# Side-chain edits in a minibinder against RsmD

The target is RsmD, the bacterial methyltransferase that modifies guanine 966 of 16S ribosomal RNA.

Target sequence: MRIVGGALKGRRFPAPKGRDTRPTSDRVREALASALEARGAIARARVLDGFAGTGALGFEALSRGAESAVLVDTDPKVRRGLEASAAALELSARVTVRRDDMFGAKIDGVLDLGPFHLVFLDPPYARVPDLGPLLAALVPALAEDALVVVERDRRDALPEHPLRAVTSYRYGDTAVDLLSRA

Starting binder, 68 residues: SERERRLKKYYIKEFRPILAEAEKDPANRDDVEFIELAISIVRYTTSDQAALAVRLMDEFVAHKRRQQ

Modelled complex:
């Protein structure tokens, strides 16, 4: 995998072995990151990626001037990969890797690392209906100008939540919702 | 502005034949997703962000022509 823009453009980092889902392409990540950057959502942002996977979006944000990134994943193999990638990109000082279950009751340890300006939520698609409590719990941890970026199957809707819908991008079978504080 | 709205409509029309051609081959899935996302961003971008939309479209067209 490769950083596609910013100060680290062209730098490589490991793809996790054994993942069942197809990674977002470099081209799609470039377009999404460019759209967020044009909205002013990246520069000096405190980033949270609640289902970090490869960490590609968090690392891309850091390359484009984000201040810090909290990368959360429950799989220890994924977290080792995140730490190795952060080291390879020379980003370890700006990256915090967490093990928390974002669907669980005990996420205050993650939320206390806020306020966050940019939050990525790309859960397993079957768990998108369960996002309501997480979206509600995020509100006090969001900066006033924060964006929450949720990836889902385009045929599904988000559950009821207290955030304001900003816009929704669609490609392939995917929708990406941009949400803000109400 | 009206000029910016016309440019957005023009660039969306530019992407349509490129998208249709890319869709013919499943190996082009990444390009298809990029083109669809670029169209979605252009459609929902305010006029103040029209330069981003034009840049994304121009970069993609140039990239595809180098591959042919």
């Amino acid at each position: 995998m490769r950083i596609v823009g910013g100060a680290l453009k062209g730098r490589r980092f490991p793809a996790p072995k054994g993942r069942d889902t197809r990674p977002t392409s470099d081209r799609v990540r470039e377009a999404l990151a460019s759209a967020l950057e044009a909205r002013g959502a990246i520069a000096r942002a405190r980033v949270l990626d609640g289902f970090a996977g490869t960490g590609a979006l968090g690392f891309e944000a850091l390359s484009r001037g984000a201040e810090s990134a909290v990368l959360v994943d429950t799989d220890p193999k994924v977290r080792r990969g995140l730490e190795a990638s952060a080291a390879a990109l020379e980003l370890s000082a700006r990256v915090t890797v967490r093990r928390d279950d974002m669907f669980g009751a005990k996420i205050d340890g993650v939320l206390d690392l806020g306020p966050f300006h940019l939050v990525f939520l790309d859960p397993p698609y079957a768990r998108v209906p369960d996002l309501g409590p997480l979206l509600a719990a995020l509100v006090p941890a969001l900066a006033e100008d924060a964006l929450v970026v949720v990836e889902r199957d385009r045929r599904d809707a988000l559950p009821e939540h207290p955030l304001r819908a900003v816009t929704s991008y669609r490609y392939g079978d995917t929708a990406v919702d941009l949400l803000s504080r109400a | 502005s009206e000029r910016e709205r016309r440019l957005k409509k023009y660039y969306i029309k530019e992407f349509r034949p490129i998208l249709a051609e890319a869709e013919k081959d499943p190996a082009n899935r990444d390009d298809v997703e990029f083109i669809e996302l670029a169209i979605s961003i252009v459609r929902y971008t305010t006029s103040d962000q029209a330069a981003l939309a034009v840049r994304l479209m121009d970069e993609f067209v140039a990239h595809k022509r180098r591959q042919q």

The site combines a helical face, from target Arg27 to Arg39, with a strand running from Thr167 to Tyr171. Val28, Ala31, Leu32, Tyr169 and Tyr171 form a hydrophobic centre, bordered by the positive charges of Arg22, Arg27 and Arg39. The binder meets this surface with its second and third helices.

All structures and binding effects described here are computed, and none has been measured. Each round makes one edit to the working design, the best binder up to that point.

## 1. Q49L

What happens when binder Gln49, in helix 3, becomes leucine?

The edit is predicted to be harmless but no help, so the working design stays as it is. Gln49 only grazes target Ala38 and Arg39, and leucine finds no lasting partner. Elsewhere, binder His63 comes to rest against target Arg27. The glutamine seems to contribute too little in this design for its loss to matter.

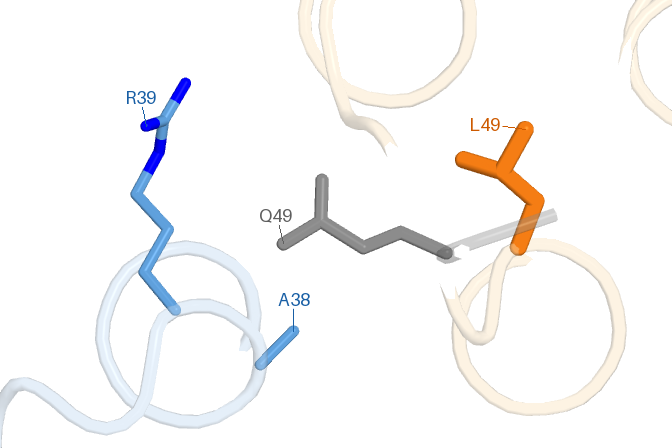
Q49L beside target Ala38 and Arg39, with the old side chain in gray, the new one in orange and target residues in blue. Only one of the repeated predictions is pictured each time, with dashes for its possible hydrogen bonds; a bond that most other predictions lack is treated as absent in the text.

## 2. R29D

How does the binder fare with aspartate in place of its Arg29, in helix 2?

It is expected to be a much weaker binder, and Arg29 stays. The arginine lies against target Arg22, so reversing its charge might seem to turn repulsion into attraction. Yet the variant cannot be placed reliably on the target. The long side chain may supply useful packing or support the binder's own fold, but the contacts do not settle why.

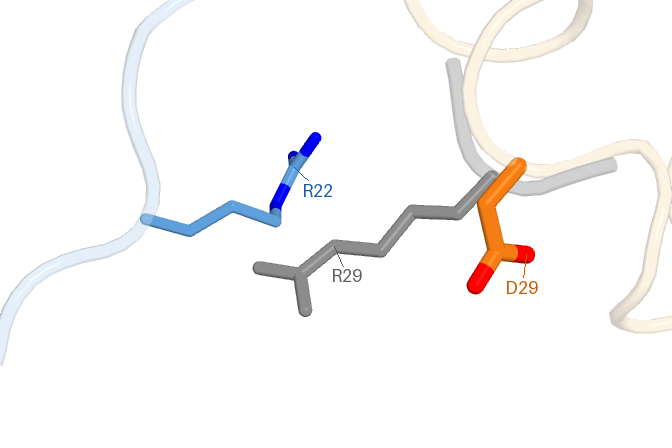
R29D near target Arg22, with the variant laid onto the earlier design's pose.

## 3. T45G

What follows from changing binder Thr45, in the loop between helices 2 and 3, to glycine?

The modelled interface improves greatly, and T45G enters the working design. Threonine has no consistent target contact, and glycine merely brushes target Tyr169. The gains appear nearby: binder Tyr44 now packs against Tyr169, and binder Gln49 hydrogen-bonds to target Arg39. Glycine takes up little room and allows backbone angles that threonine resists, which probably lets the residues on both sides of the loop settle onto the target.

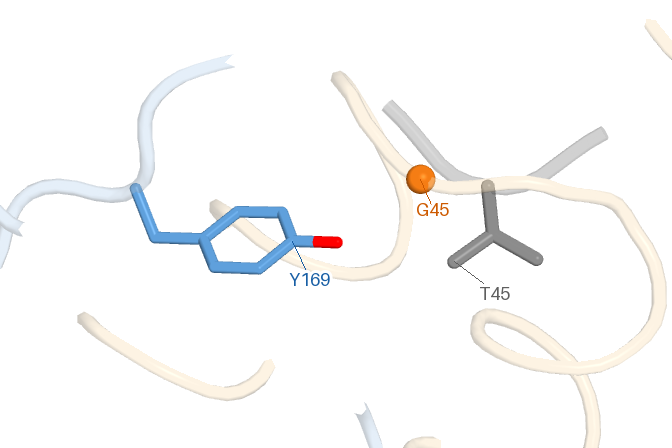
T45G beside target Tyr169.

## 4. L37E

What does glutamate do in place of binder Leu37, in helix 2?

This edit is predicted to be very harmful and is dropped. Leu37 sits at the heart of the interface, touching target Val28, Ala31, Leu32, Tyr169 and Tyr171. With glutamate, no dependable binding arrangement emerges. The likely cost is that of burying a charge in a hydrophobic hollow with nothing to balance it.

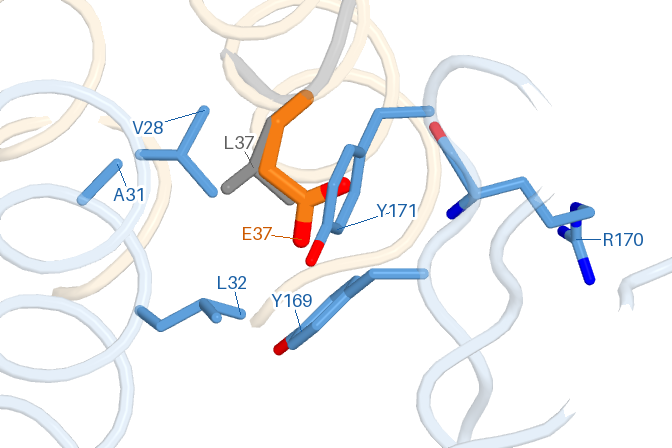
L37E among target Val28, Ala31, Leu32, Tyr169 and Tyr171, superimposed on the earlier pose.

## 5. G45W

How does the binder's loop respond when Gly45 becomes tryptophan?

The modelled interface deteriorates sharply, so glycine remains. Tryptophan gains no stable contact to replace glycine's light touch on target Tyr169. Binder Tyr44 loses both its packing against Tyr169 and its backbone hydrogen bond to target Thr167, while binder Glu33 parts from target Tyr171. Since threonine also does far worse than glycine, the loop appears to need smallness or backbone freedom here.

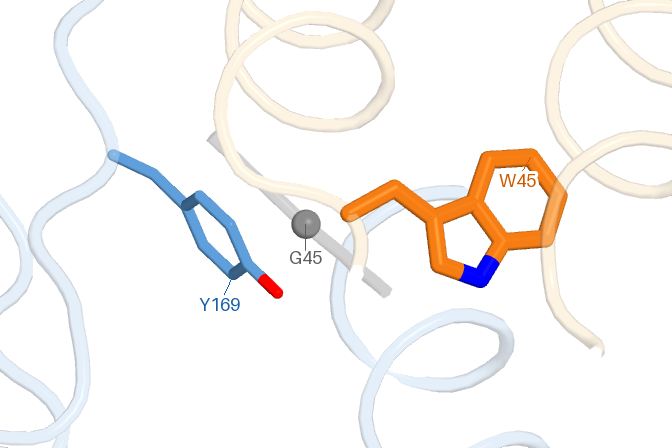
G45W beside target Tyr169.

## 6. E33T

What is the effect of threonine at binder Glu33, in helix 2?

A far weaker binder is expected, and the edit is set aside. Glu33 forms a salt bridge with target Arg22 and leans on Tyr171, whereas the threonine variant has no well-defined position on the target. Short and neutral, threonine probably cannot serve both partners, and its branching near the backbone also suits a helix less well.

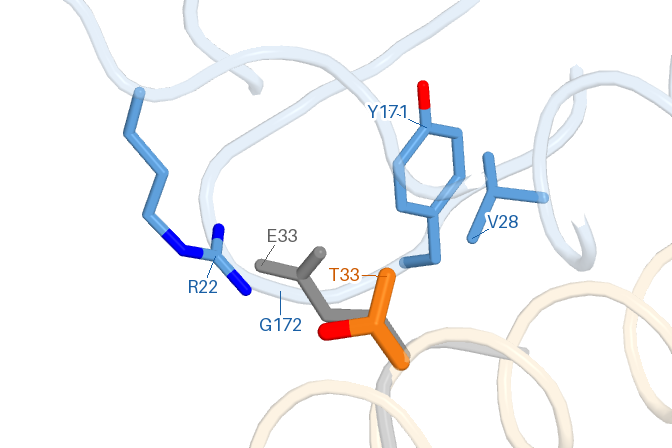
E33T overlaid on the earlier pose, with target Arg22, Val28, Tyr171 and Gly172.

## 7. F34E

What if binder Phe34, also in helix 2, becomes glutamate?

The change is predicted to do a great deal of harm, and Phe34 is retained. Its ring rests on target Arg27 and Ala31. Glutamate could in principle pair with that arginine, but no trustworthy model of the complex results. The ring's broad nonpolar surface seems to be worth more here than a complementary charge.

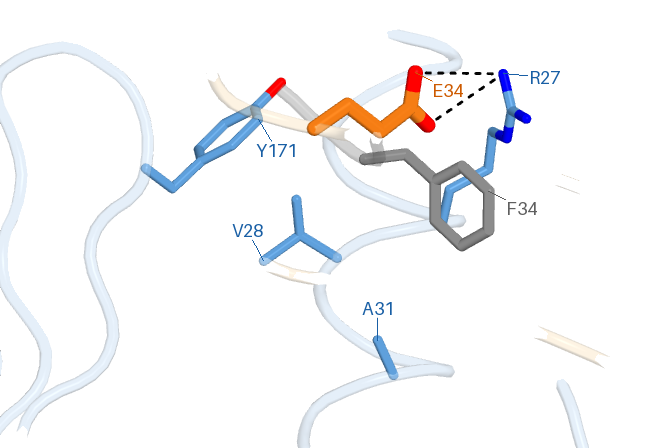
F34E with target Arg27, Val28, Ala31 and Tyr171.

## 8. D31G

How does swapping binder Asp31 for glycine, in helix 2, affect the design?

Predicted binding is much weaker, so Asp31 stays. The aspartate has no persistent contact with the target, yet without it the binder's placement becomes uncertain. Contacts do not explain this. One possibility is that glycine's flexibility loosens the helix that carries most of the interface.

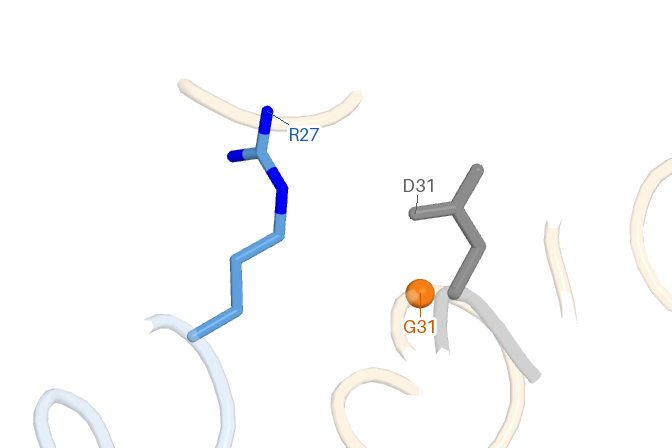
D31G near target Arg27, with the variant set onto the earlier pose.

## 9. L56H

What comes of putting histidine at binder Leu56, in helix 3?

The modelled interface is about as good as before, and the working design keeps leucine. Leu56 lies against target Glu30 and Ala31. Histidine preserves both contacts and adds packing and a hydrogen bond with target Ser34. That bond may simply repay the cost of taking a polar ring out of water.

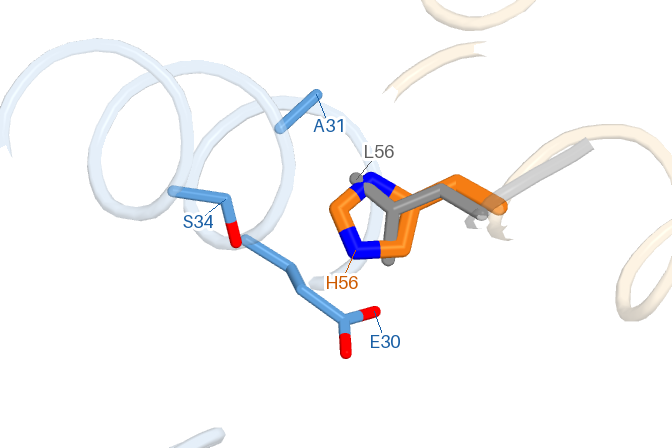
L56H against target Glu30, Ala31 and Ser34.

## 10. E36K

What happens when lysine replaces binder Glu36, in helix 2?

This variant is expected to bind far more weakly and is not carried forward. Glu36 packs against target Tyr171 and hydrogen-bonds to the backbone of Gly172. The lysine variant finds no convincing fit. A carboxylate can accept a hydrogen bond from a backbone NH and lysine cannot, which plausibly removes an anchor at the end of the target strand.

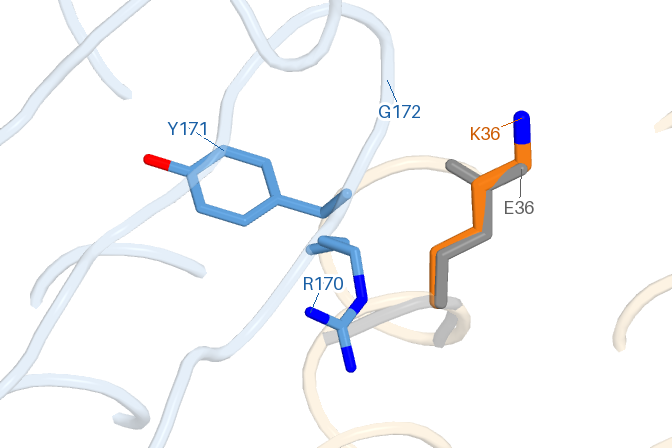
E36K superimposed on the earlier pose, beside target Arg170, Tyr171 and Gly172.

## 11. L56F

How does phenylalanine compare with leucine at binder position 56?

It is predicted to be strongly harmful, and Leu56 remains. Where leucine fits against target Glu30 and Ala31, phenylalanine leaves the complex poorly defined. Histidine is tolerated here, so a ring as such is unlikely to be the trouble. The larger phenyl ring may be too bulky for the space next to the target helix.

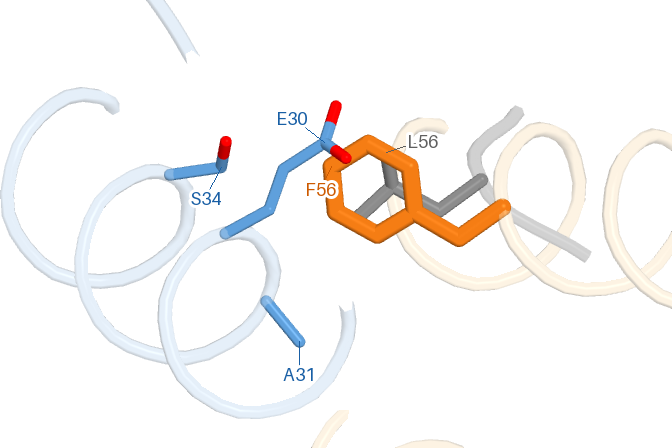
L56F with target Glu30, Ala31 and Ser34.

## 12. S40I

What does isoleucine do at binder Ser40, in helix 2?

The modelled interface deteriorates badly, and the edit is discarded. Ser40 nestles against target Tyr169 and Arg170 and hydrogen-bonds to the Arg170 backbone. With isoleucine, the binder has no reliable placement. Isoleucine lacks the hydroxyl, and its branched side chain probably crowds the strand.

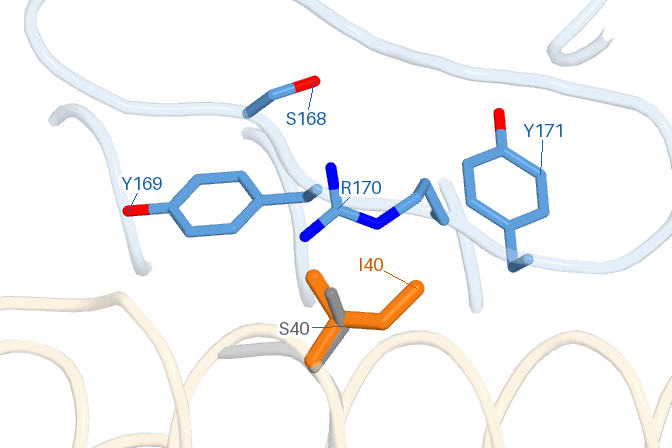
S40I laid onto the earlier pose, along target Ser168, Tyr169, Arg170 and Tyr171.

## 13. S40Y

And what does tyrosine do at binder Ser40?

Again the binder is expected to be much weaker, so serine stays. No credible binding arrangement replaces serine's close fit on the strand. Tyrosine has a hydroxyl, but carries it at the far end of a large ring. Together, the two substitutions suggest a need for a small residue that can hydrogen-bond at short range.

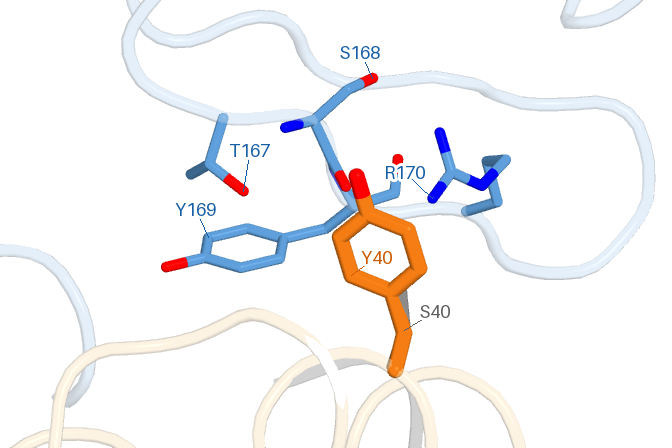
S40Y laid onto the earlier pose, along target Thr167, Ser168, Tyr169 and Arg170.

## 14. H63D

How does the design change with aspartate at binder His63, late in helix 3?

The edit is predicted to be helpful, and it joins T45G in the working design. Histidine makes only glancing contact with target Arg27, while aspartate forms a salt bridge with it. The gain probably comes from pairing charges at the rim of the interface, where both can remain partly in water.

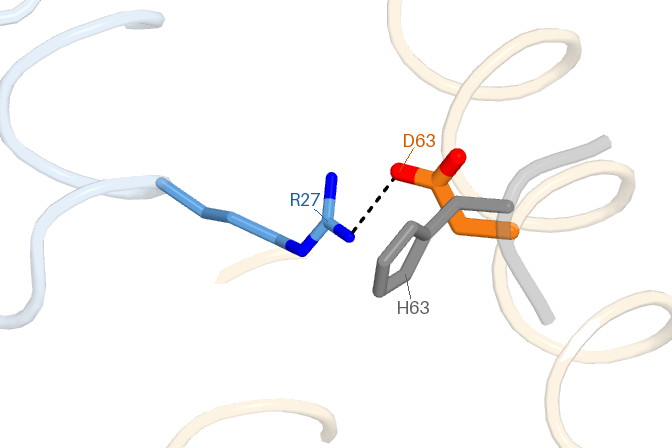
H63D beside target Arg27.

## 15. E36S

What results from shortening binder Glu36 to serine?

Computed binding weakens greatly, and Glu36 is kept. Serine still touches target Tyr171, but the hydrogen bond to the Gly172 backbone is gone. As lysine also fares poorly here, the position seems to depend on glutamate's combination of reach and a hydrogen-bond acceptor.

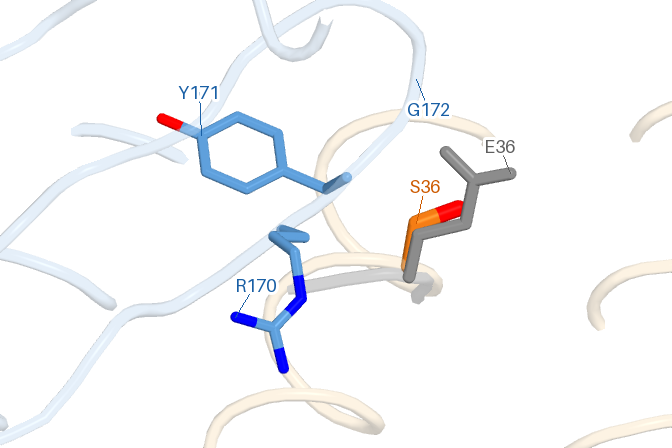
E36S with target Arg170, Tyr171 and Gly172.

## 16. Q49E

What is the effect of turning binder Gln49 into glutamate?

A stronger binder is expected, and Q49E is added to the working design. At this stage Gln49 packs against target Ala35 and Arg39, with hydrogen bonds to Arg39, Tyr169 and the Ala35 backbone. Glutamate gives up the backbone bond, keeps the packing and the bond to Tyr169, and makes a salt bridge with Arg39. Adding a complementary charge with almost no change in shape apparently outweighs the lost bond.

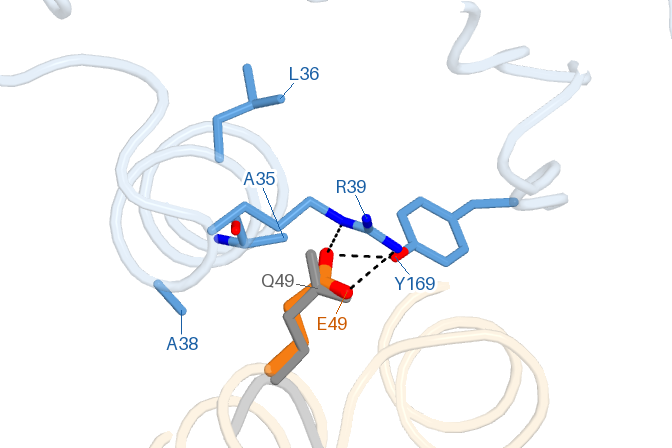
Q49E among target Ala35, Leu36, Ala38, Arg39 and Tyr169.

## 17. F34E

With Asp63 and Glu49 now in the binder, how does glutamate fare at its Phe34?

The edit is once more predicted to be very harmful, and the working design is unchanged. This time Glu34 lies against target Arg27 and forms a salt bridge with it, and binder Asp31 gains one too. However, position 34 and binder Ile41 both lose contact with target Ala31, and binder Phe60 comes away from Arg27. The new charge pairs appear unable to make up for the lost nonpolar packing.

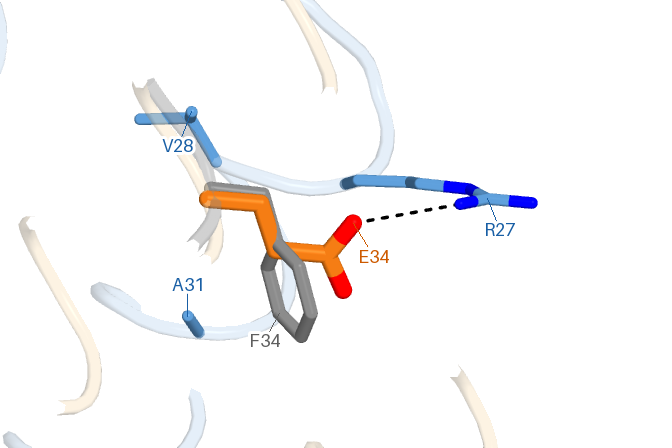
F34E with target Arg27, Val28 and Ala31.

## The final design and what the target wants

The best design overall carries T45G/H63D/Q49E. It is expected to be a far stronger binder than the start, and its interface is modelled with confidence.

Final sequence: SERERRLKKYYIKEFRPILAEAEKDPANRDDVEFIELAISIVRYGTSDEAALAVRLMDEFVADKRRQQ

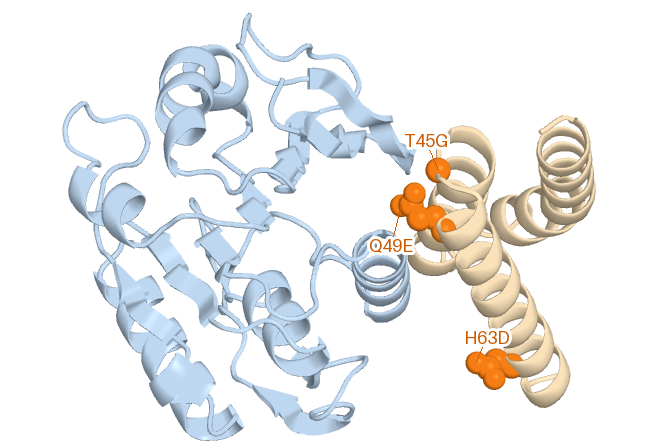
The final complex, with the target in pale blue, the binder in pale orange and the T45G/H63D/Q49E positions as orange spheres.

The predictions favor a nonpolar centre on binder helix 2, with Leu37 in the hollow between the target's helix and strand, and Phe34 over target Arg27 and Ala31. Binder Ile41, Tyr44, Leu52 and Phe60 extend the packing, though no edit tests them. Along the target strand, the models prefer a small hydrogen-bonding serine at binder position 40 and long acidic side chains at 33 and 36. Glu33 still rests on target Tyr171 in the final model, but without its earlier salt bridge.

At the rim, the predictions favor acids at binder positions 49 and 63, facing target Arg39 and Arg27. They also favor glycine in the loop at 45 and a medium-sized residue, leucine or histidine, at 56.

They argue against acids at binder positions 34 and 37, bulk at 40 and 45, phenylalanine at 56 and glycine at helical position 31. A nearby target arginine is not reason enough to add an acid, since binder Arg29 is predicted to do far better than aspartate even beside target Arg22.